The target is Ribonuclease VapC from Pontimonas, possibly a single domain of it, and the binder is a 64-residue miniprotein.

Target sequence: MSLVYLDTSAAVKLAMSEPESDALRGWMGATEGDLLSSSLLVTEILRACHPHGPDATIAARGVIDRINFVEVDRSILEIAAYLAPAAMRTLDAIHLATALGKLPFLRALVTYDKRLAVACRDHGVSVVSPGVDL
Starting binder sequence: DMELLMKFFDATLELFKSGKIDESEARKKLREFMKENVKDDEEREEMLKRLFKALRTIAKALEQ

Co-folded model of the target and the binder:
């Protein structure tokens, strides 16, 4: 069994049509793996999609239903607090800490955020961004 | 069974994060589990490298 971790930027592209969305869906269709993310993603994708109307909110819920979520507990928060680099944004650090707990089973982390991609690679996490070079 | 390995790793990691076992004890538990459950030496050692890398990365963060 292998896992594919989605951050907010990847999940939004599944919910809404963006230039990379077709490349992402193609990559995901060719890749075996269960979808994984932090429970933070529920709030993040709904907040991103809600301003675009009820159809976007429905699409966001459809994406949520496809993902297995890891709850944010005290130990994830404490690991995230100390992950290098110190300038990493708090939400990115929580995503990375969550992914690190599943690292042995993680095929890839999907993100379109350059800063998160660099931090992930520095911690030994394989990163993909279908449709672009980060 | 990869699902069984994931559950065992999660449990071992929780014992480590709570301080009930140290990193050396966690590595020993993982190696014993892998020896019992993965018979191919090459496959076992490759998975152990991944388990140990994850454990080391988390240990490093907590040592701050």
């Amino acid at each position: 069994m292998s896992l594919v971790y989605l951050d907010t930027s990847a999940a939004v592209k599944l919910a809404m049509s963006e230039p990379e969305s077709d490349a992402l869906r193609g990559w995901m269709g060719a890749t075996e793996g269960d979808l994984l993310s932090s429970s933070l993603l529920v709030t993040e994708i709904l907040r991103a999609c809600h301003p675009h109307g009820p159809d976007a909110t429905i699409a966001a819920r459809g994406v949520i239903d496809r993902i297995n979520f890891v709850e944010v507990d005290r130990s994830i928060l404490e690991i995230a607090a100390y992950l290098a680099p110190a300038a990493m944004r708090t939400l990115d650090a929580i995503h990375l800490a969550t992914a690190l707990g599943k690292l042995p089973f993680l095929r890839a982390l999907v993100t379109y955020d350059k800063r998160l991609a660099v931090a992930c690679r520095d911690h030994g996490v394989s990163v993909v961004s279908p449709g672009v070079d980060l | 069974d990869m699902e069984l390995l994931m559950k065992f790793f999660d449990a071992t990691l929780e014992l480590f994060k709570s301080g009930k076992i140290d990193e050396s004890e966690a590595r020993k538990k993982l190696r014993e589990f892998m020896k019992e459950n993965v018979k191919d030496d090459e496959e076992r050692e490759e998975m152990l490298k991944r388990l140990f890398k994850a454990l080391r990365t988390i240990a490093k963060a907590l040592e701050q």

Nothing here is measured: the structures are computed, and the effect of each swap is inferred from how well a structure prediction model rates the interface.

## Trial 1: Met47, Leu51 and Thr57

What happens when three residues of the binder's third helix change together, Met47→Ser, Leu51→Phe and Thr57→Phe? In the starting design, which is the first incumbent (the best design so far), Met47 only grazes the target's Pro104, Leu51 rests against that same proline, and Thr57 sits against the target's Leu100.

The trio comes out behind in the prediction, and the incumbent stays. Ser47 has no lasting contact. Phe51 reaches both Pro104 and Phe105, Phe57 touches Leu100 and His123, and the binder's Lys53 gains Leu103. The contacts mostly grow, so they don't explain the drop, and the three swaps can't be told apart.

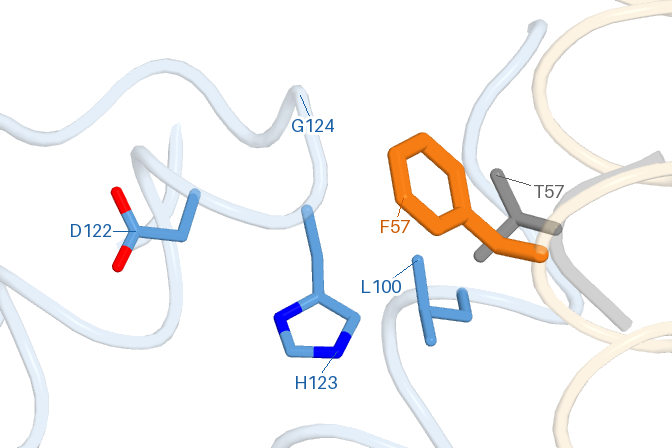
Thr57→Phe beside the target's Leu100, Asp122, His123 and Gly124, with the old side chain in gray, the new one in orange and the target's residues in blue. The close-ups each come from a single predicted structure, whose polar contacts are dashed; a bond that most other predictions lack is treated as absent in the text.

## Trial 2: Arg50

Can an aromatic ring stand in for a long, charged side chain? The swap is Arg50→Phe, in the third helix. Arg50 lies against the target's Pro104, and its side chain hydrogen-bonds to that residue's backbone.

The modelled interaction gets much weaker, so the incumbent is kept. The model no longer settles on a reliable placement for the binder, which leaves no new contacts to read. A likely reason is that phenylalanine's side chain cannot form hydrogen bonds, so the link to the target's backbone is lost.

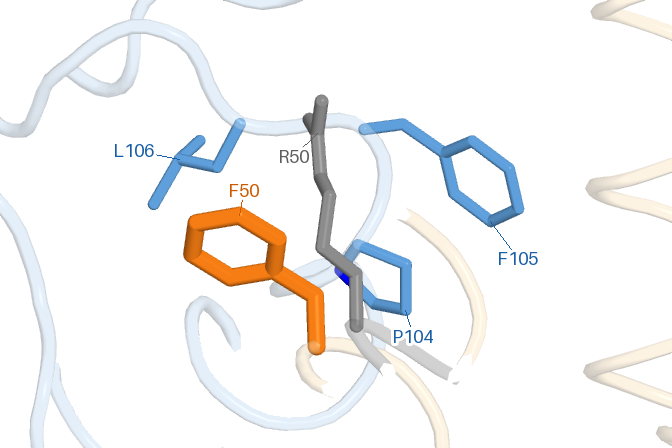
Arg50→Phe beside the target's Pro104, Phe105 and Leu106.

## Trial 3: Asp10, Met47 and Thr57

What if the first helix changes along with the third, through Asp10→Trp, Met47→Tyr and Thr57→Lys? Asp10 forms a salt bridge with the target's Lys102. Met47 has its slight touch on Pro104, and Thr57 its contact with Leu100.

This combination is predicted to destabilize the complex severely, and the incumbent remains. No dependable pose emerges, so the new side chains have no contacts worth interpreting. Tryptophan carries no charge and cannot keep the salt bridge, which may be part of the problem, but the other two swaps could be contributing as well.

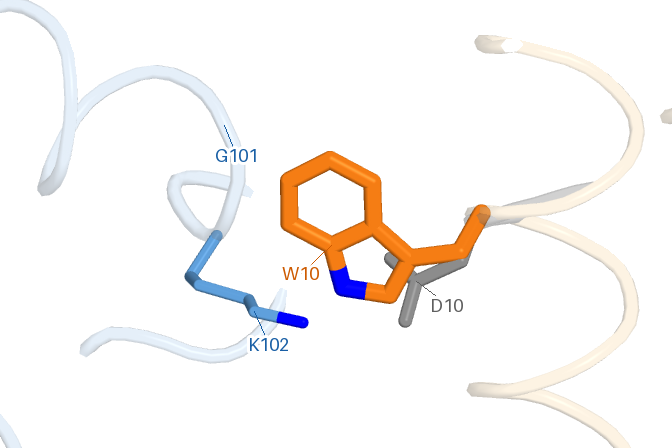
Asp10→Trp, laid onto the earlier design's pose, beside the target's Gly101 and Lys102.

## Trial 4: Met47

How much can a residue at the margin matter? Here Met47→His is made alone. The methionine, in the third helix, does no more than graze the target's Pro104.

The variant comes out behind in the prediction, and the incumbent holds its place. His47 keeps no steady contact with the target. Histidine is more polar than methionine, so it may suit the edge of this greasy patch less well, though so faint a contact makes that a tentative reading.

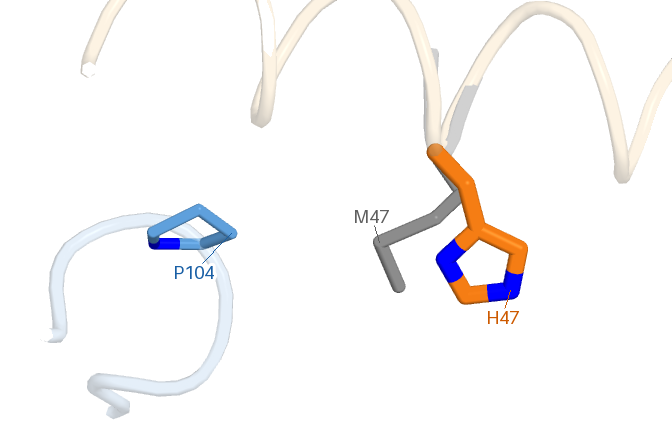
Met47→His beside the target's Pro104.

## Trial 5: Leu5, Lys53 and Gln64

Do three fairly conservative swaps add up to anything? They are Leu5→Ile in the first helix, Lys53→Arg in the third, and Gln64→Arg in the loop at the chain's end. Leu5 rests against the target's Phe105, Lys53 has a fleeting touch on Gly124, and Gln64 lies against Tyr82.

The prediction hardly moves, and the incumbent is retained. Ile5 still meets Phe105, Arg53 has no lasting contact, and Arg64 keeps only a light touch on Tyr82. Leucine and isoleucine are both greasy and equal in size, which probably explains why the contact with Phe105 survives.

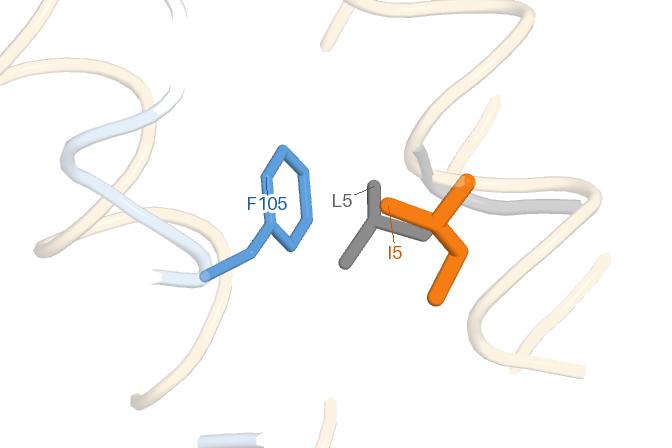
Leu5→Ile beside the target's Phe105.

## Trial 6: Leu62

Does the shape of a greasy side chain matter near the end of the third helix? The swap is Leu62→Ile, and the leucine sits against the target's Ile79.

The two designs are predicted to be about equal, so the incumbent stays. Ile62 loses its steady contact with Ile79, yet the prediction barely registers the loss. This contact may therefore count for little, although the model gives no direct reason.

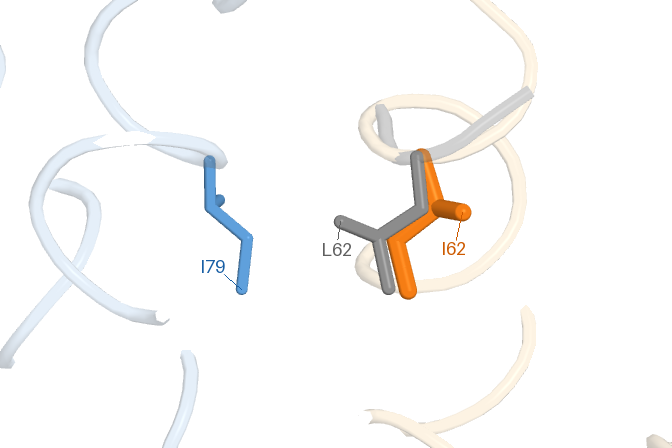
Leu62→Ile beside the target's Ile79.

## Trial 7: Ile58

What if a greasy residue facing Ile79 becomes polar? The swap is Ile58→Gln, in the third helix, where the isoleucine lies against that target residue.

The modelled interaction gets far weaker, and the incumbent is unchanged. Gln58 makes only faint contact with the target's Ile79 and Gly101, and the binder's Ala54 loses its hold on Leu103. Glutamine's polar amide is probably a poor partner for greasy Ile79.

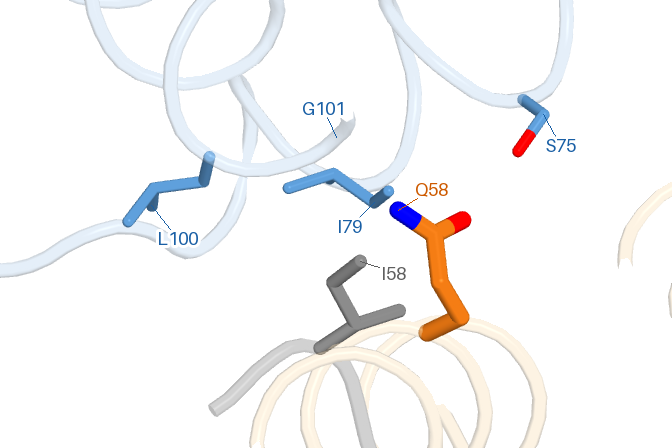
Ile58→Gln beside the target's Ser75, Ile79, Leu100 and Gly101.

## Trial 8: Arg50

Would a greasy chain at position 50 do the job if it still touched the proline? Arg50→Leu puts that to the test. The arginine in the incumbent both rests against the target's Pro104 and hydrogen-bonds to its backbone.

The swap is predicted to destabilize the complex strongly, leaving the incumbent in place. Leu50 does still lie against Pro104, and the binder's Lys17 gains a contact with Ile79, but the hydrogen bond is gone. As with phenylalanine, the likely cost is a side chain that cannot form that bond; touching the proline isn't enough.

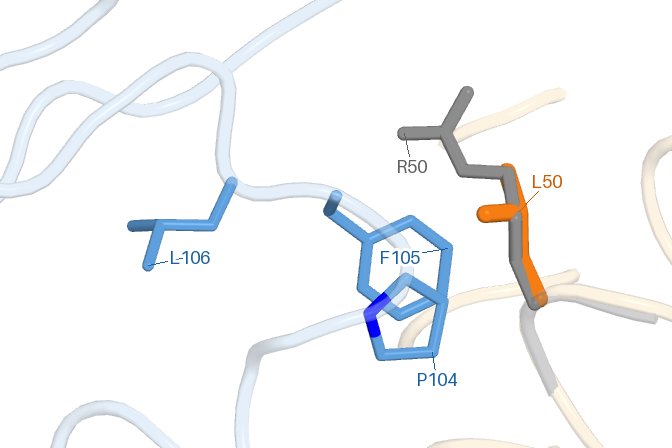
Arg50→Leu beside the target's Pro104, Phe105 and Leu106.

## Trial 9: Ala54

Is there room for something larger and more polar where the third helix carries a small alanine? The swap is Ala54→Asn. Ala54 sits against the target's Leu103 and Pro104.

The variant falls far behind in the prediction, and the incumbent continues. The model finds no trustworthy arrangement, so there are no new contacts to describe. Asparagine is both bulkier and more polar than alanine, and either property could upset a close fit against leucine and proline.

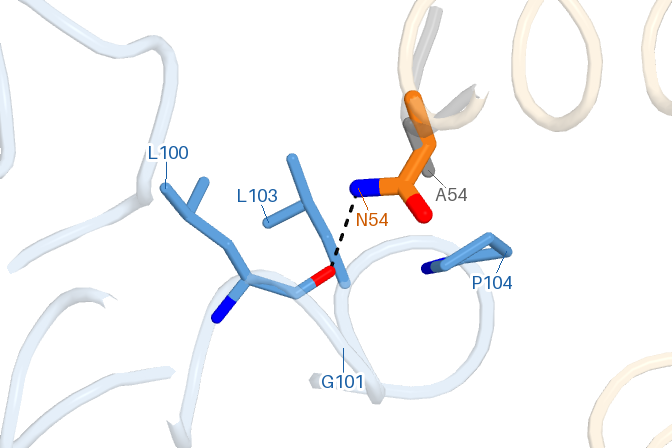
Ala54→Asn beside the target's Leu100, Gly101, Leu103 and Pro104.

## Trial 10: Phe9

Can a flexible greasy chain replace an aromatic ring in the first helix? The swap is Phe9→Met, and the phenylalanine touches the target's Pro104 and Phe105.

The modelled interaction gets weaker, so the incumbent stands. Met9 still reaches both target residues. Around it, the binder's Met47 gains Phe105, and Arg50 gains contact with Leu103 and a hydrogen bond to its backbone, while Ala54 loses Pro104. With contacts on balance kept, the missing aromatic ring is a plausible reason for the drop.

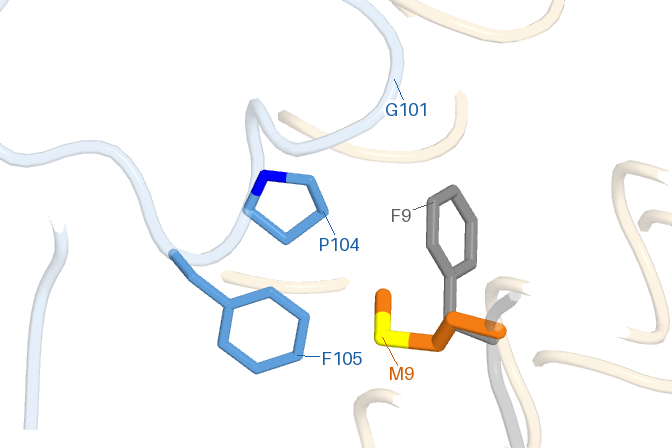
Phe9→Met beside the target's Gly101, Pro104 and Phe105.

## Trial 11: Lys17, Ile58 and Gln64

What do Lys17→Ser, Ile58→Leu and Gln64→Ala do as a set? Lys17, in the first helix, touches and hydrogen-bonds to the target's Ser75. Ile58 rests against Ile79, and Gln64 against Tyr82.

Together they come out behind in the prediction, and the incumbent is kept. Ser17 retains the hydrogen bond to Ser75 and touches Ile79. Leu58 meets Ile79 and Leu100, Ala64 has no lasting contact, and the binder's Leu13 gains Gly101. The shortened residue 64 loses its hold on Tyr82, which may contribute, but no single swap can be blamed.

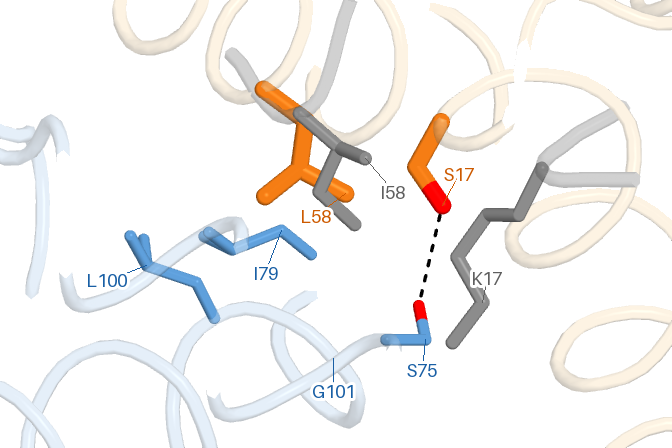
Ile58→Leu and Lys17→Ser beside the target's Ser75, Ile79, Leu100 and Gly101.

## Trial 12: Phe9

And if position 9 becomes small and polar? In Phe9→Ser, the ring that touches the target's Pro104 and Phe105 gives way to a short hydroxyl side chain.

The complex is predicted to be heavily destabilized, and the incumbent remains. Ser9 keeps Phe105 but loses Pro104, and the binder's Ala54 also lets go of that proline. Leu13 gains Gly101, Met47 gains Phe105, and Arg50 gains a hydrogen bond to the backbone of Leu103. These gains don't make up the difference, probably because serine offers so little greasy surface.

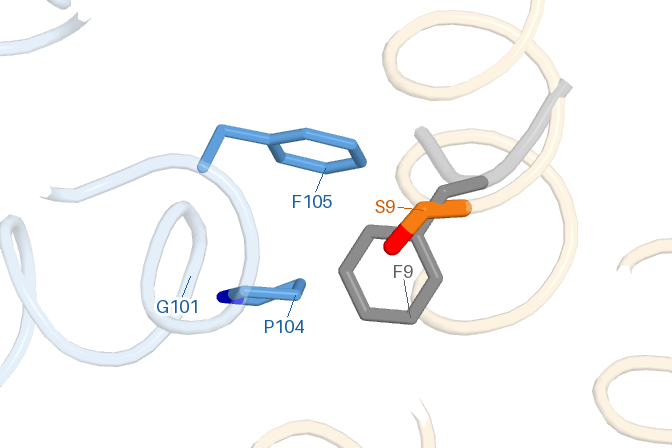
Phe9→Ser beside the target's Gly101, Pro104 and Phe105.

## Trial 13: Ala61

What does a long, positively charged chain do near the end of the third helix? The swap is Ala61→Lys. The alanine makes only light contact with the target's Ile79, Tyr82 and Leu83.

The modelled interaction becomes much weaker, and the incumbent stays put. The binder's placement is no longer dependable, so no contacts can be assigned to Lys61. A charge set among largely greasy neighbors is the probable difficulty.

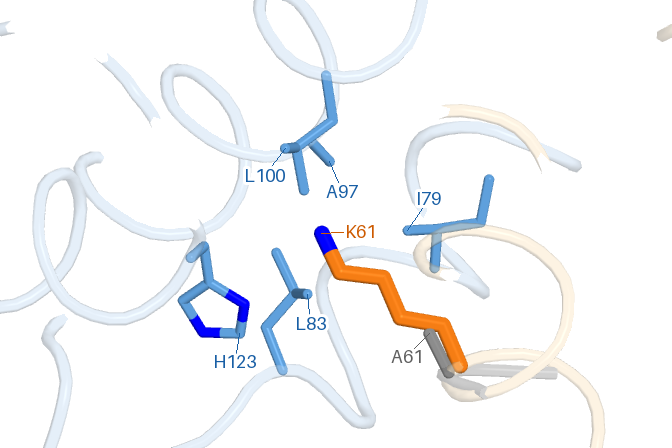
Ala61→Lys, laid onto the earlier design's pose, beside the target's Ile79, Leu83, Ala97, Leu100 and His123.

## Trial 14: Asp10

What if the acid at position 10 becomes a proline? Asp10→Pro is made alone in the first helix, where the aspartate holds a salt bridge with the target's Lys102.

This variant lands far behind in the prediction, and the incumbent is untouched. Again the model offers no pose to rely on. Proline has no charge to pair with Lys102 and also tends to disrupt helices, so the loss may come from either effect or both.

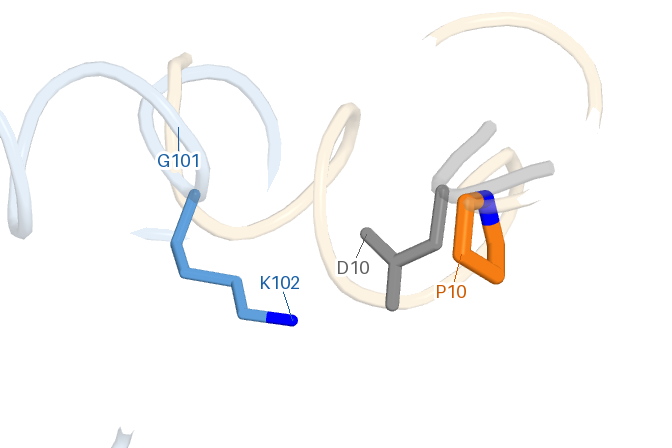
Asp10→Pro, laid onto the earlier design's pose, beside the target's Gly101 and Lys102.

## Trial 15: Ala61

What about a greasy, branched side chain at position 61? The swap is Ala61→Ile, replacing the small residue that lightly meets the target's Ile79, Tyr82 and Leu83.

It comes out far ahead in the prediction and becomes the new incumbent. Ile61 makes firm contact with Ile79, Tyr82 and Leu83 and adds His123, while the binder's Gln64 loses Tyr82. The larger greasy surface probably fills space that alanine leaves open.

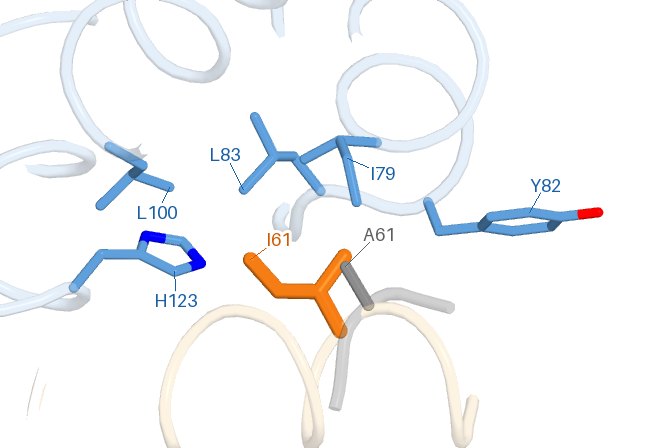
Ala61→Ile beside the target's Ile79, Tyr82, Leu83, Leu100 and His123.

## Trial 16: Leu5, Phe9 and Lys53

With Ile61 carried forward, what do Leu5→Ile, Phe9→Tyr and Lys53→Tyr do together? Leu5 rests against the target's Phe105, Phe9 against Pro104 and Phe105, and Lys53 has no steady partner.

The set is predicted to stabilize the complex further, and it takes over as the incumbent. Ile5 and Tyr9 keep the contacts of the residues they replace, while Tyr53 gains Leu103. That new contact is a possible reason for the gain, but this trial can't divide the credit.

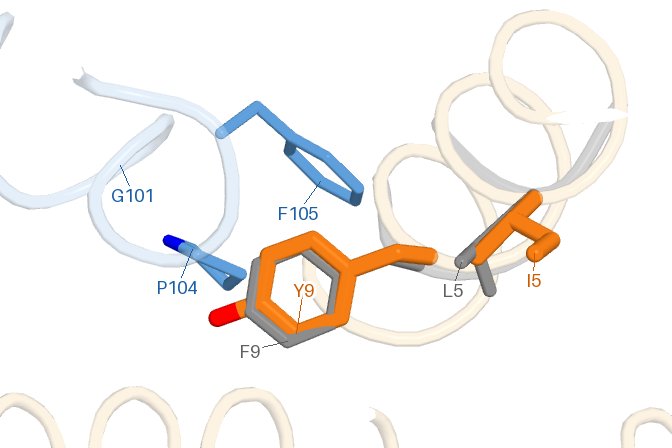
Phe9→Tyr and Leu5→Ile beside the target's Gly101, Pro104 and Phe105.

## Trial 17: Tyr53

Is the new tyrosine pulling its weight? Tyr53→Ala removes its ring, and with it the contact with the target's Leu103.

The prediction stays essentially level, so the incumbent is not replaced. Ala53 has no lasting contact, while the binder's Glu3 gains Met1 and Lys17 gains Ile79. The Leu103 contact seems to matter little, and Tyr53 is therefore unlikely to account for much of the previous gain.

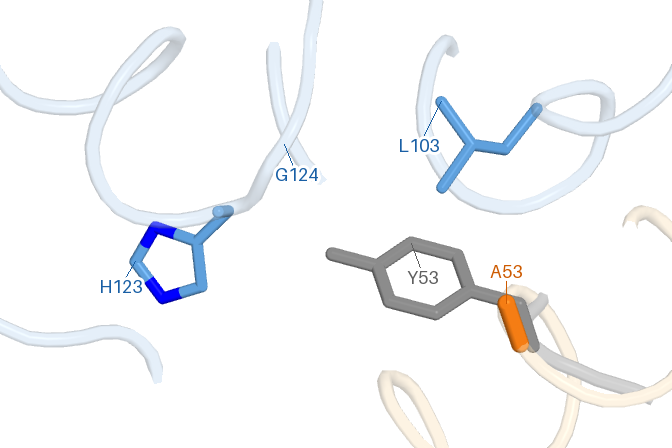
Tyr53→Ala beside the target's Leu103, His123 and Gly124.

## Trial 18: Leu51, Tyr53 and Ile61

Can other greasy side chains serve as well along the third helix? The swaps are Leu51→Met, Tyr53→Leu and Ile61→Leu. In the incumbent, Leu51 touches the target's Pro104, Tyr53 touches Leu103, and Ile61 touches Ile79, Tyr82 and Leu83.

The modelled interaction weakens, and the incumbent keeps its place. Met51 reaches Pro104 and Phe105, Leu53 has no steady contact, and Leu61 holds the same three residues as Ile61. Elsewhere in the binder, Glu3 gains Met1, Tyr9 gains a hydrogen bond to the backbone of Gly101, and Gln64 regains Tyr82, while Ile58 loses Leu100. These contacts don't account for the result, and the swaps can't be separated.

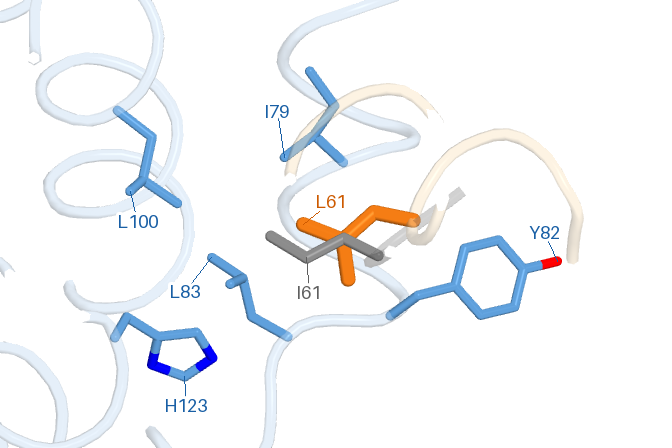
Ile61→Leu beside the target's Ile79, Tyr82, Leu83, Leu100 and His123.

## Which design leads overall?

The best is the incumbent from trial 16, which carries Ile5, Tyr9, Tyr53 and Ile61. It is predicted to be far ahead of the starting design, though whether it really binds is unknown.

Final binder sequence: DMELIMKFYDATLELFKSGKIDESEARKKLREFMKENVKDDEEREEMLKRLFYALRTIAKILEQ

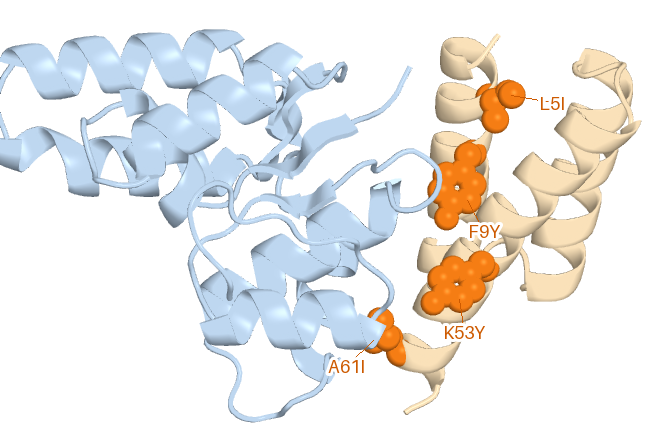
The whole final complex, with the target in pale blue, the binder in pale orange and the side chains that differ from the start as orange spheres.

## What does this target want from a binder?

Where does the interface depend most on the binder? The predictions favor a greasy, branched residue at position 61, against the target's Ile79, Tyr82 and Leu83. Isoleucine is far better than alanine there and lysine far worse; leucine was tried only in company. Position 58 also wants a greasy side chain facing Ile79, and glutamine is costly.

What suits the stretch around Pro104 and Phe105? An aromatic residue at position 9: methionine loses ground and serine loses much more, while tyrosine appears in the best design, though never tested alone. Position 50 wants arginine, whose hydrogen bond to the backbone of Pro104 neither phenylalanine nor leucine can replace. Position 54 favors small alanine over asparagine, and position 47 favors methionine over histidine.

Where does charge help? At position 10, an acid can pair with the target's Lys102, and proline there is best avoided.

Where is there freedom? Leucine and isoleucine look interchangeable at position 62 and probably at 5, and position 53 tolerates either tyrosine or alanine. Positions 17, 51, 57 and 64 changed only alongside others, so their own preferences remain open.